# Nanobody changes at a sugar-phosphatase interface

The target is a sugar-phosphatase from Lactobacillaceae.

Target sequence: MIKAIATDMDGTFLNSQSTYDQTRFLTVYAELKRRGIAFIVASGNPVYQLQKTFAPVKDELVYVAENGVELVEGGQDVFVGQIAPAAVTGIVAEIAPIKGSRIILSGRHQAYALGKLPAAFRTIAERHYPGVKEVASLAEVVDPIVKIMLDVPGELTQPLMDQINHDYAGELTAVSSGYGNLDLIVAGMDKAAGLKHYLAHHQLEPAELMAFGDGQNDLTMLQLAGESYAMANGIDAVKQAAKYQTRSNDENGVLVAIEKMLAQN

Starting nanobody, numbered sequentially along the chain: QVQLVESGGGLVQPGGSLRLSCVDSRSNIEKYSSNWYRQAPGKERELVAALFRFGYKSYADSVKGRFTISRDNAKNTVYLQMRDLKPEDTAVYYCNLVSFALRGKTPWGQGTQVTVSS

Computed backbone of the complex, before any changes:
């Protein structure tokens, strides 16, 4: 019996226009709620951005946000993987001397860019972190920080990642998208870790979890869930790892699969 | 604790050269990124050059092509070679060391005065 449903957002629940069928979702969600089935949003985006996306039911959903470092249920924090302020200070002190570097701190309530952002970068940052604030120094940042985003010259990506992962082993993990971007979060966290915390807290088994994904960062979540679904638009590794396949994100594949499960009881 | 001593400053004519040194007698300098800053009277301290422990170098636009940062790990010494000095380079020059293990940077030392005048 399914008791929880987890979905990735971009490329999974959201279509290629970054929207979803809200009326259809709310109809499905009402039935999930009646049956006591949780709907869990598992995303790399912050809780405040996800809450805007799900405004009609924002305080009812479960969020595994910022790639697992934020777990919010019923509008209340269950777990927040705050980066220690001293670690934030240390990272900024070492990175700031790099000419051309950019540092964005993801806080609980907004993101903070140290210094001025070029207009093109601001546009990109606003998409994922609405209301990003330019600050002159860390003294202006009072928000608990859950992620540090670094943009550095591409030749520095690997050396910095190795150095941070060595010096902060067990405290922070640095990961890269390849060419100059590094994300730092509290060590040991990802979507699957956040979901495991949820399952343990509610005394649920992986067999009671239905999950959807499309990309590399969904693999561990799909391996965790007993009822795992690859999107038709997903990469081959996801299709091979998942138990089932559903329609693409542009064909409401998540909602289609959930509706089918509900019809079968 | 790390304790840094800056030296090599002095009075020089425009176009001249100086080499600044920053010595650490207590730490293994190769474990750290090294920076040179300067502060002119009435101005804020500004970054001039950085040398990262894996070899990457970064310079302020105002000194690029004229200043070179380097280090000698055997002597635990960081250098700032300054060439083609200009009156606007007049300042007290400071070094510091940074590492993630320090969760910040070393305290400022006394610095070394560079004066460029005709």

All structures and binding effects here are computed rather than measured, so they may be mistaken.

## CDR2 and CDR3 side chains

The first variant changes the binder's tyrosine 56 to arginine and serine 58 to leucine, both in CDR2. According to the prediction, it binds worse than the starting design, which remains the running best. Originally, Tyr56 rests against target Leu156, and Ser58 hydrogen-bonds to the backbone of target Lys99. Leucine has no hydroxyl for that bond, a possible cause, though the variant cannot be placed reliably.

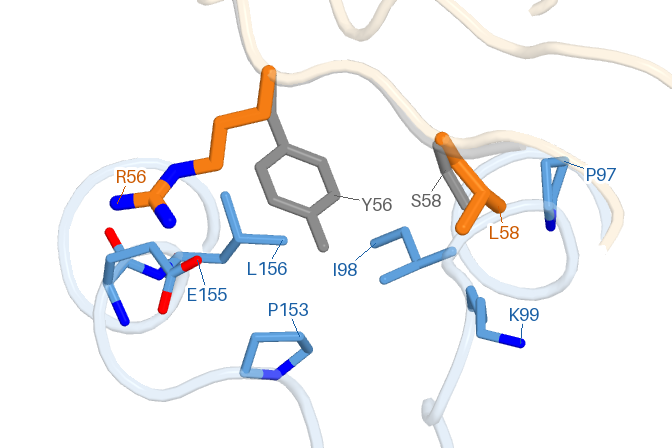
Tyrosine 56 to arginine and serine 58 to leucine on the earlier pose, with old side chains gray, new ones orange and target residues, including Lys99 and Leu156, blue. In every panel, a dashed line is a polar contact in that particular model; a bond that most other predictions lack is treated as absent in the text.

A note on phenylalanine 54 to histidine in CDR2 with arginine 103 to threonine in CDR3: predicted binding goes down. Phe54 covers the target's greasy Leu156, Pro159 and Leu160, while Arg103 meets target Ala86 and Tyr168 and forms a salt bridge with Glu171. No dependable pose emerges, but either the added polarity or the lost charge could hurt.

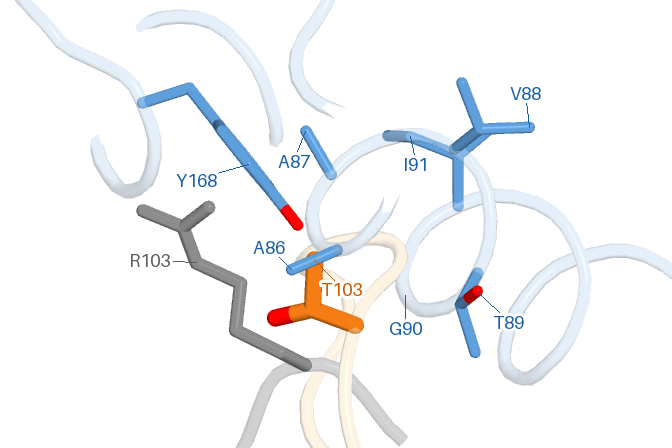
Arginine 103 to threonine on the earlier pose, near target Ala86 and Tyr168.

Think of alanine 50 to tryptophan with serine 58 to glutamine, both in CDR2, as a predicted downgrade to binding. Ala50 only grazes target Pro97, which need not mean there is room for an indole. Glutamine may also be too long to reproduce serine's hydrogen bond, but the pose is too uncertain to check either idea.

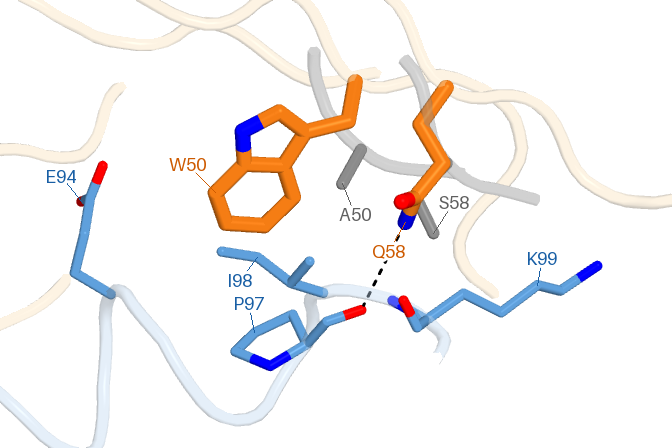
Alanine 50 to tryptophan and serine 58 to glutamine, near target Pro97 and Lys99.

Changing phenylalanine 52 to leucine and tyrosine 59 to phenylalanine in CDR2 may make the binder far more potent at binding, the prediction says. Both changes enter the running best. Phe52 touches target Glu94, Pro97 and Ile98, whereas Leu52 sits against Ile98 and Leu156, plausibly a better hydrophobic fit. Position 59 just brushes target Lys99 either way, but its contribution cannot be separated out.

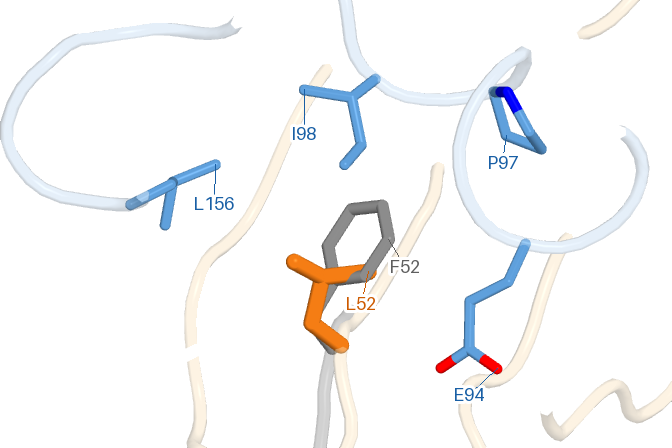
Phenylalanine 52 to leucine, among target Glu94, Pro97, Ile98 and Leu156.

The next variant returns phenylalanine 59 to tyrosine and changes phenylalanine 100 to leucine in CDR3. According to the prediction, it binds worse than the running best. Leu100 keeps the ring's target neighbours (Ile91, Glu94, Gln163, Ile164, Asp167 and Tyr168) and its backbone hydrogen bond to Tyr168, but loses the one to Glu94. That loss may matter, as may Tyr59, although its contact with target Lys99 stays marginal.

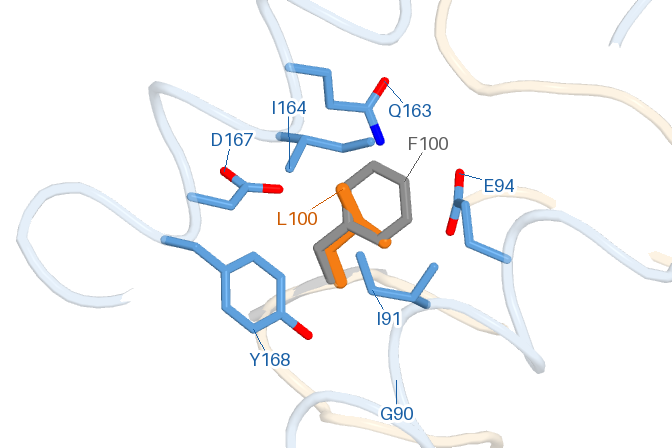
Phenylalanine 100 to leucine, near target Glu94, Asp167 and Tyr168.

## Around target Pro159 and Lys99

For serine 34 to threonine in CDR1 with phenylalanine 54 to methionine, note that predicted binding goes up, so both are carried forward. Neither residue at 34 makes lasting contact with the target. Met54 keeps target Leu156 and Pro159 while giving up Leu160 and Gln163. A flexible hydrophobic chain may suit this patch, but the contacts alone don't explain the gain.

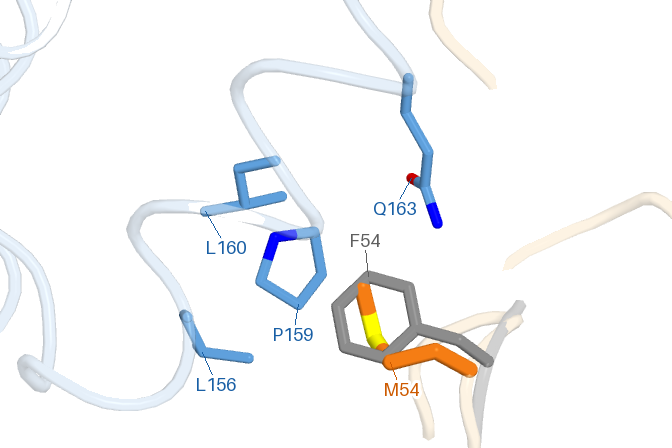
Phenylalanine 54 to methionine, beside target Leu156, Pro159, Leu160 and Gln163.

Think of methionine 54 to glutamine with tyrosine 56 to leucine as a large downgrade to modelled binding. Glutamine brings a polar amide to the position facing target Leu156 and Pro159. Leucine removes the ring lying along target Pro153, Glu155 and Leu156. Either could be responsible, and there is no trustworthy pose to inspect.

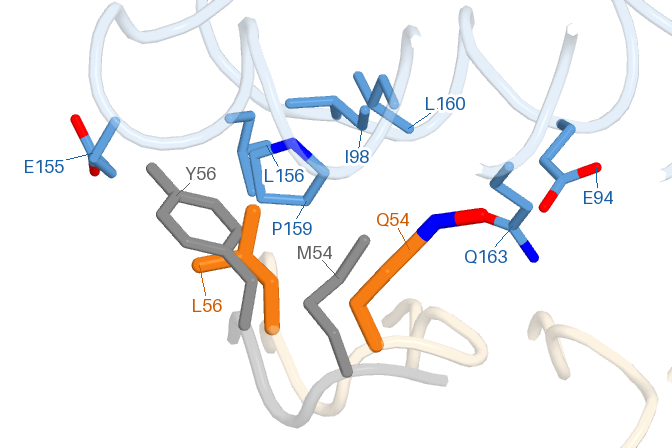
Methionine 54 to glutamine and tyrosine 56 to leucine, near target Glu155, Leu156 and Pro159.

Serine 58 to threonine, with glycine 104 to glutamate in CDR3, is expected to leave the binder far less potent at binding than the running best. The variant's placement is unresolved. Threonine's extra methyl might disturb the bond to target Lys99, while glutamate adds bulk and charge where glycine skims target Gly90 and Ala93.

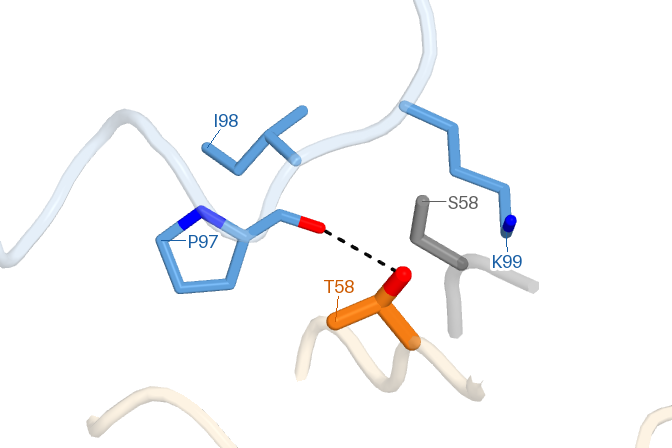
Serine 58 to threonine, beside target Pro97, Ile98 and Lys99.

Next come methionine 54 to leucine and, in CDR3, valine 98 to alanine. According to the prediction, this variant binds worse than the running best. Leu54 keeps target Pro159 but trades Leu156 for the polar Gln163. Ala98 retains target Ala93 but loses valine's contact with Glu94. Looser packing at either site could explain the drop.

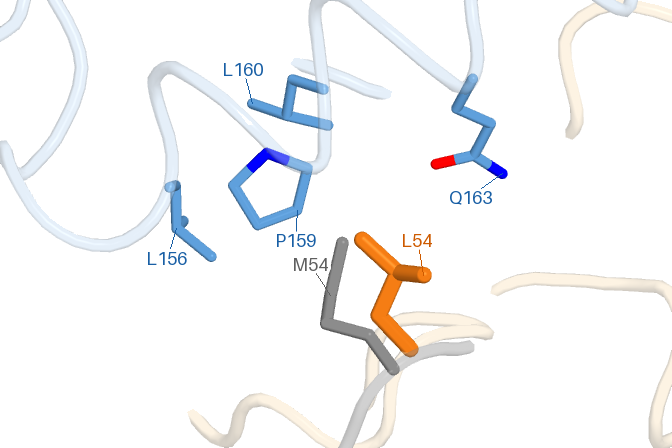
Methionine 54 to leucine, near target Leu156, Pro159 and Gln163.

A note on phenylalanine 59 to tyrosine with phenylalanine 100 to leucine, now in the design carrying Thr34 and Met54: computed binding goes down. Position 59 still only grazes target Lys99. Leu100 keeps its backbone bond to target Tyr168 but loses both packing and hydrogen bonding with Glu94, again suggesting that this glutamate matters.

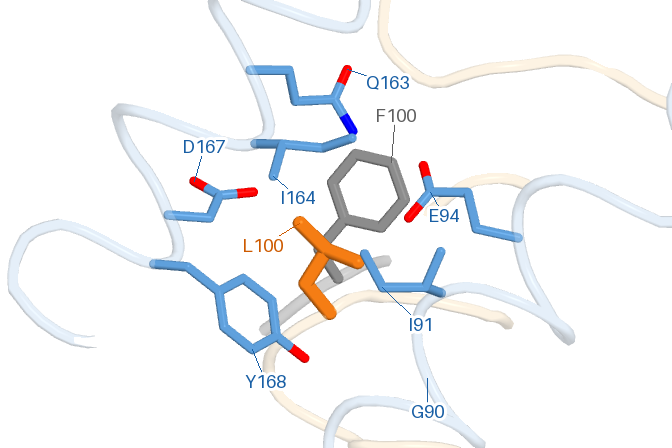
Phenylalanine 100 to leucine, among target Ile91, Glu94, Ile164 and Tyr168.

Consider serine 58 to tryptophan with phenylalanine 59 to tyrosine a large predicted downgrade to binding. A bulky indole probably cannot fit where serine bonds to the backbone of target Lys99. Without a credible pose that remains an inference, and Tyr59 may share the blame.

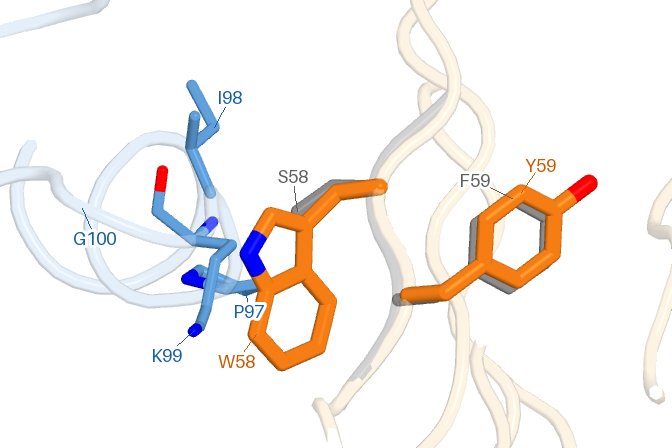
Serine 58 to tryptophan and phenylalanine 59 to tyrosine on the earlier pose, near target Pro97 and Lys99.

## The target helices facing CDR3

Serine 33 to asparagine in CDR1, with phenylalanine 100 to serine, may make the binder more potent at binding, going by the prediction. Both join the running best. Asn33 loses serine's hydrogen bond to target Glu94 and hardly reaches it. Ser100 gives up much of the ring's packing and the backbone bond to target Tyr168. However, it keeps the backbone bond to Glu94, still touches Asp167 and Tyr168, and gains a hydrogen bond to Asp167. A hydroxyl may suit these acidic surroundings, though neither change is tested alone.

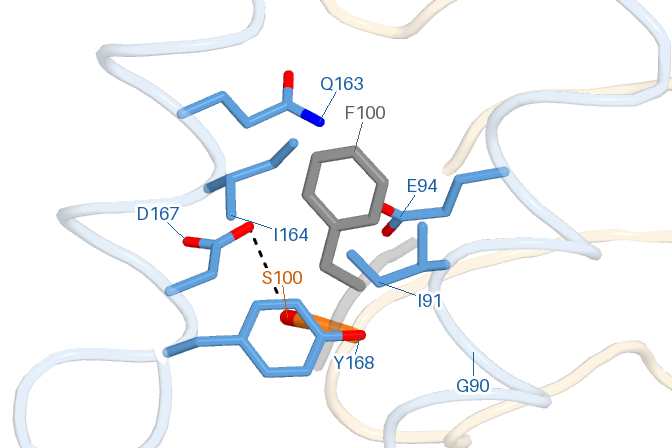
Phenylalanine 100 to serine, near target Glu94, Asp167 and Tyr168.

Another variant changes phenylalanine 59 to leucine and glycine 104 to serine. According to the prediction, it binds far worse than the running best. Leu59 still brushes target Lys99, and Ser104 loses glycine's faint contact with target Gly90 and Ala93. Elsewhere, binder Ser100 leaves target Asp167 for added contact with Gly90 and Glu94, and binder Arg103 comes off target Tyr168. A shift of CDR3, perhaps from losing glycine's flexibility, could explain this.

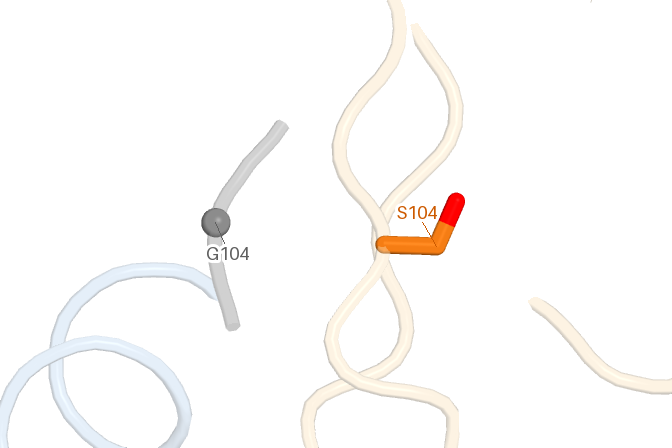
Glycine 104 to serine, with the old binder overlaid on the new pose and no target residue near enough to draw.

For valine 98 to threonine with arginine 103 to tryptophan, note that predicted binding falls sharply. Threonine adds polarity where valine leans on target Ala93 and Glu94, and tryptophan cannot form arginine's salt bridge with target Glu171. Both are plausible costs, but the new contacts cannot be established.

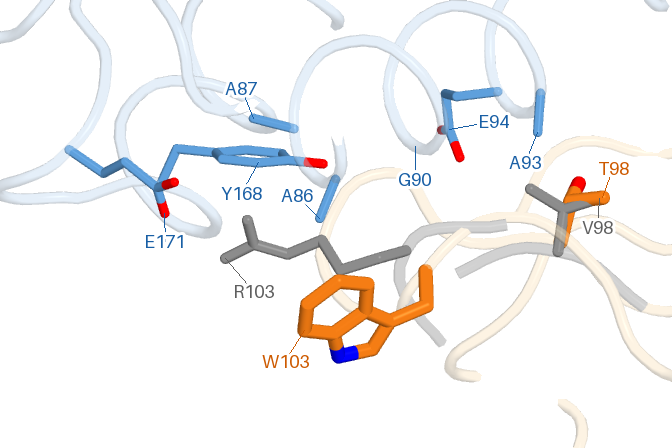
Valine 98 to threonine and arginine 103 to tryptophan, near target Ala93, Glu94 and Glu171.

Think of methionine 54 to phenylalanine with serine 100 to leucine as a downgrade to computed binding. Met54 now touches target Pro159 and Leu160, and the ring adds Leu156 and Gln163. Leu100 stays against target Asp167 and Tyr168 but loses the hydrogen bonds to Glu94 and Asp167. The extra packing apparently does not make up for those bonds.

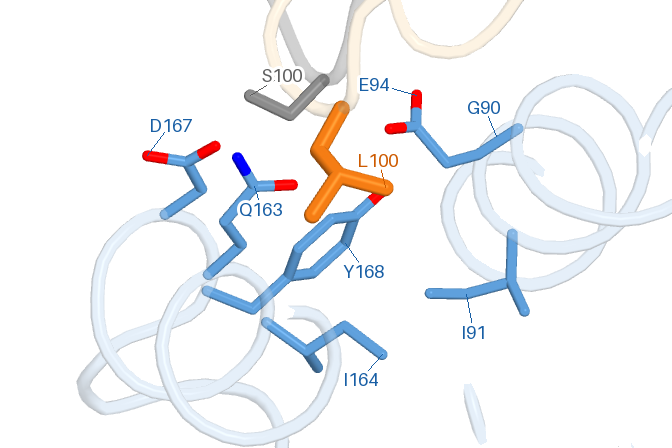
Serine 100 to leucine, near target Glu94, Asp167 and Tyr168.

## CDR2, from target Pro97 to Asp167

Leucine 52 to phenylalanine with serine 58 to threonine is expected to make the binder less potent at binding than the running best. Phe52 keeps target Ile98 and adds Pro97, while Thr58 rests on Pro97 instead of bonding to Lys99. Binder Tyr56 also trades target Glu155 for Ile98. Keeping a hydroxyl at 58 seems insufficient to preserve the bond.

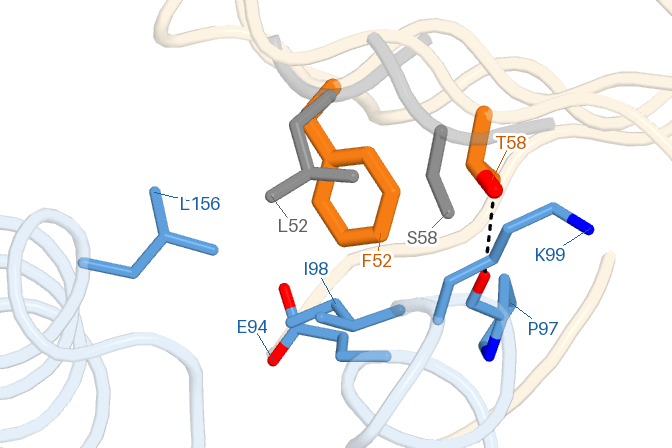
Leucine 52 to phenylalanine and serine 58 to threonine, beside target Pro97, Ile98 and Lys99.

Now take arginine 53 to serine with serine 58 to glutamate. According to the prediction, this variant binds far worse than the running best. Arg53 hydrogen-bonds to target Gln163 and forms a salt bridge with Asp167. The changes remove that positive charge, replace the serine bonded to target Lys99, and add an acid facing a largely acidic site. Any of these could hurt, though no reliable pose confirms it.

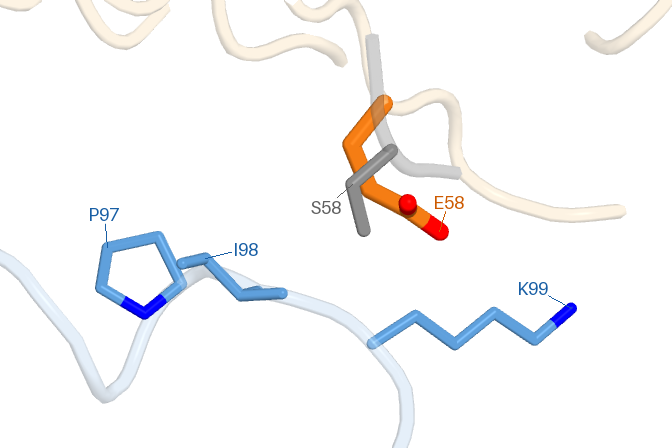
Serine 58 to glutamate, beside target Pro97, Ile98 and Lys99.

## The whole interface

The overall best design comes from the variant pairing serine 33 to asparagine with phenylalanine 100 to serine, and it also carries Thr34, Leu52, Met54 and Phe59. It is predicted to bind far better than the start, with moderate confidence in the modelled interface.

Final sequence: QVQLVESGGGLVQPGGSLRLSCVDSRSNIEKYNTNWYRQAPGKERELVAALLRMGYKSFADSVKGRFTISRDNAKNTVYLQMRDLKPEDTAVYYCNLVSSALRGKTPWGQGTQVTVSS

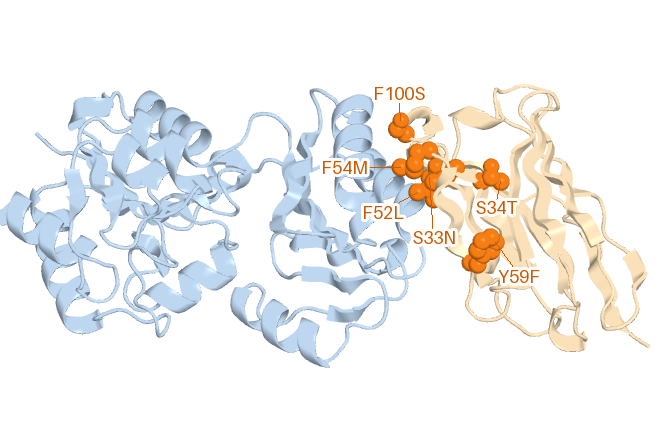
The final complex, with the target pale blue, the binder pale orange and changed side chains as orange spheres.

The predictions favor hydrophobic CDR2 side chains: Leu52 against target Ile98, Met54 against Pro159 and Leu160, and Tyr56 along Pro153, Glu155 and Leu156. Binder Asn35 and Leu47 cover target Pro97, and binder Val98 meets target Ala93 and Glu94.

Around that packing, they favor complementary charges, with binder Arg53, Arg103 and Asp61 paired to target Asp167, Glu171 and Lys99 respectively. They also favor small hydrogen-bonding residues: binder Ser58 at the backbone of target Lys99, and Ser100 between target Glu94 and Asp167.

Because the changes come in pairs, the cautions are tentative. In the binder, the predictions argue against replacing Ser58, removing either interface arginine, putting a polar residue at 54 or using leucine at 100. They also favor keeping Phe59 and Gly104, however little these touch the target.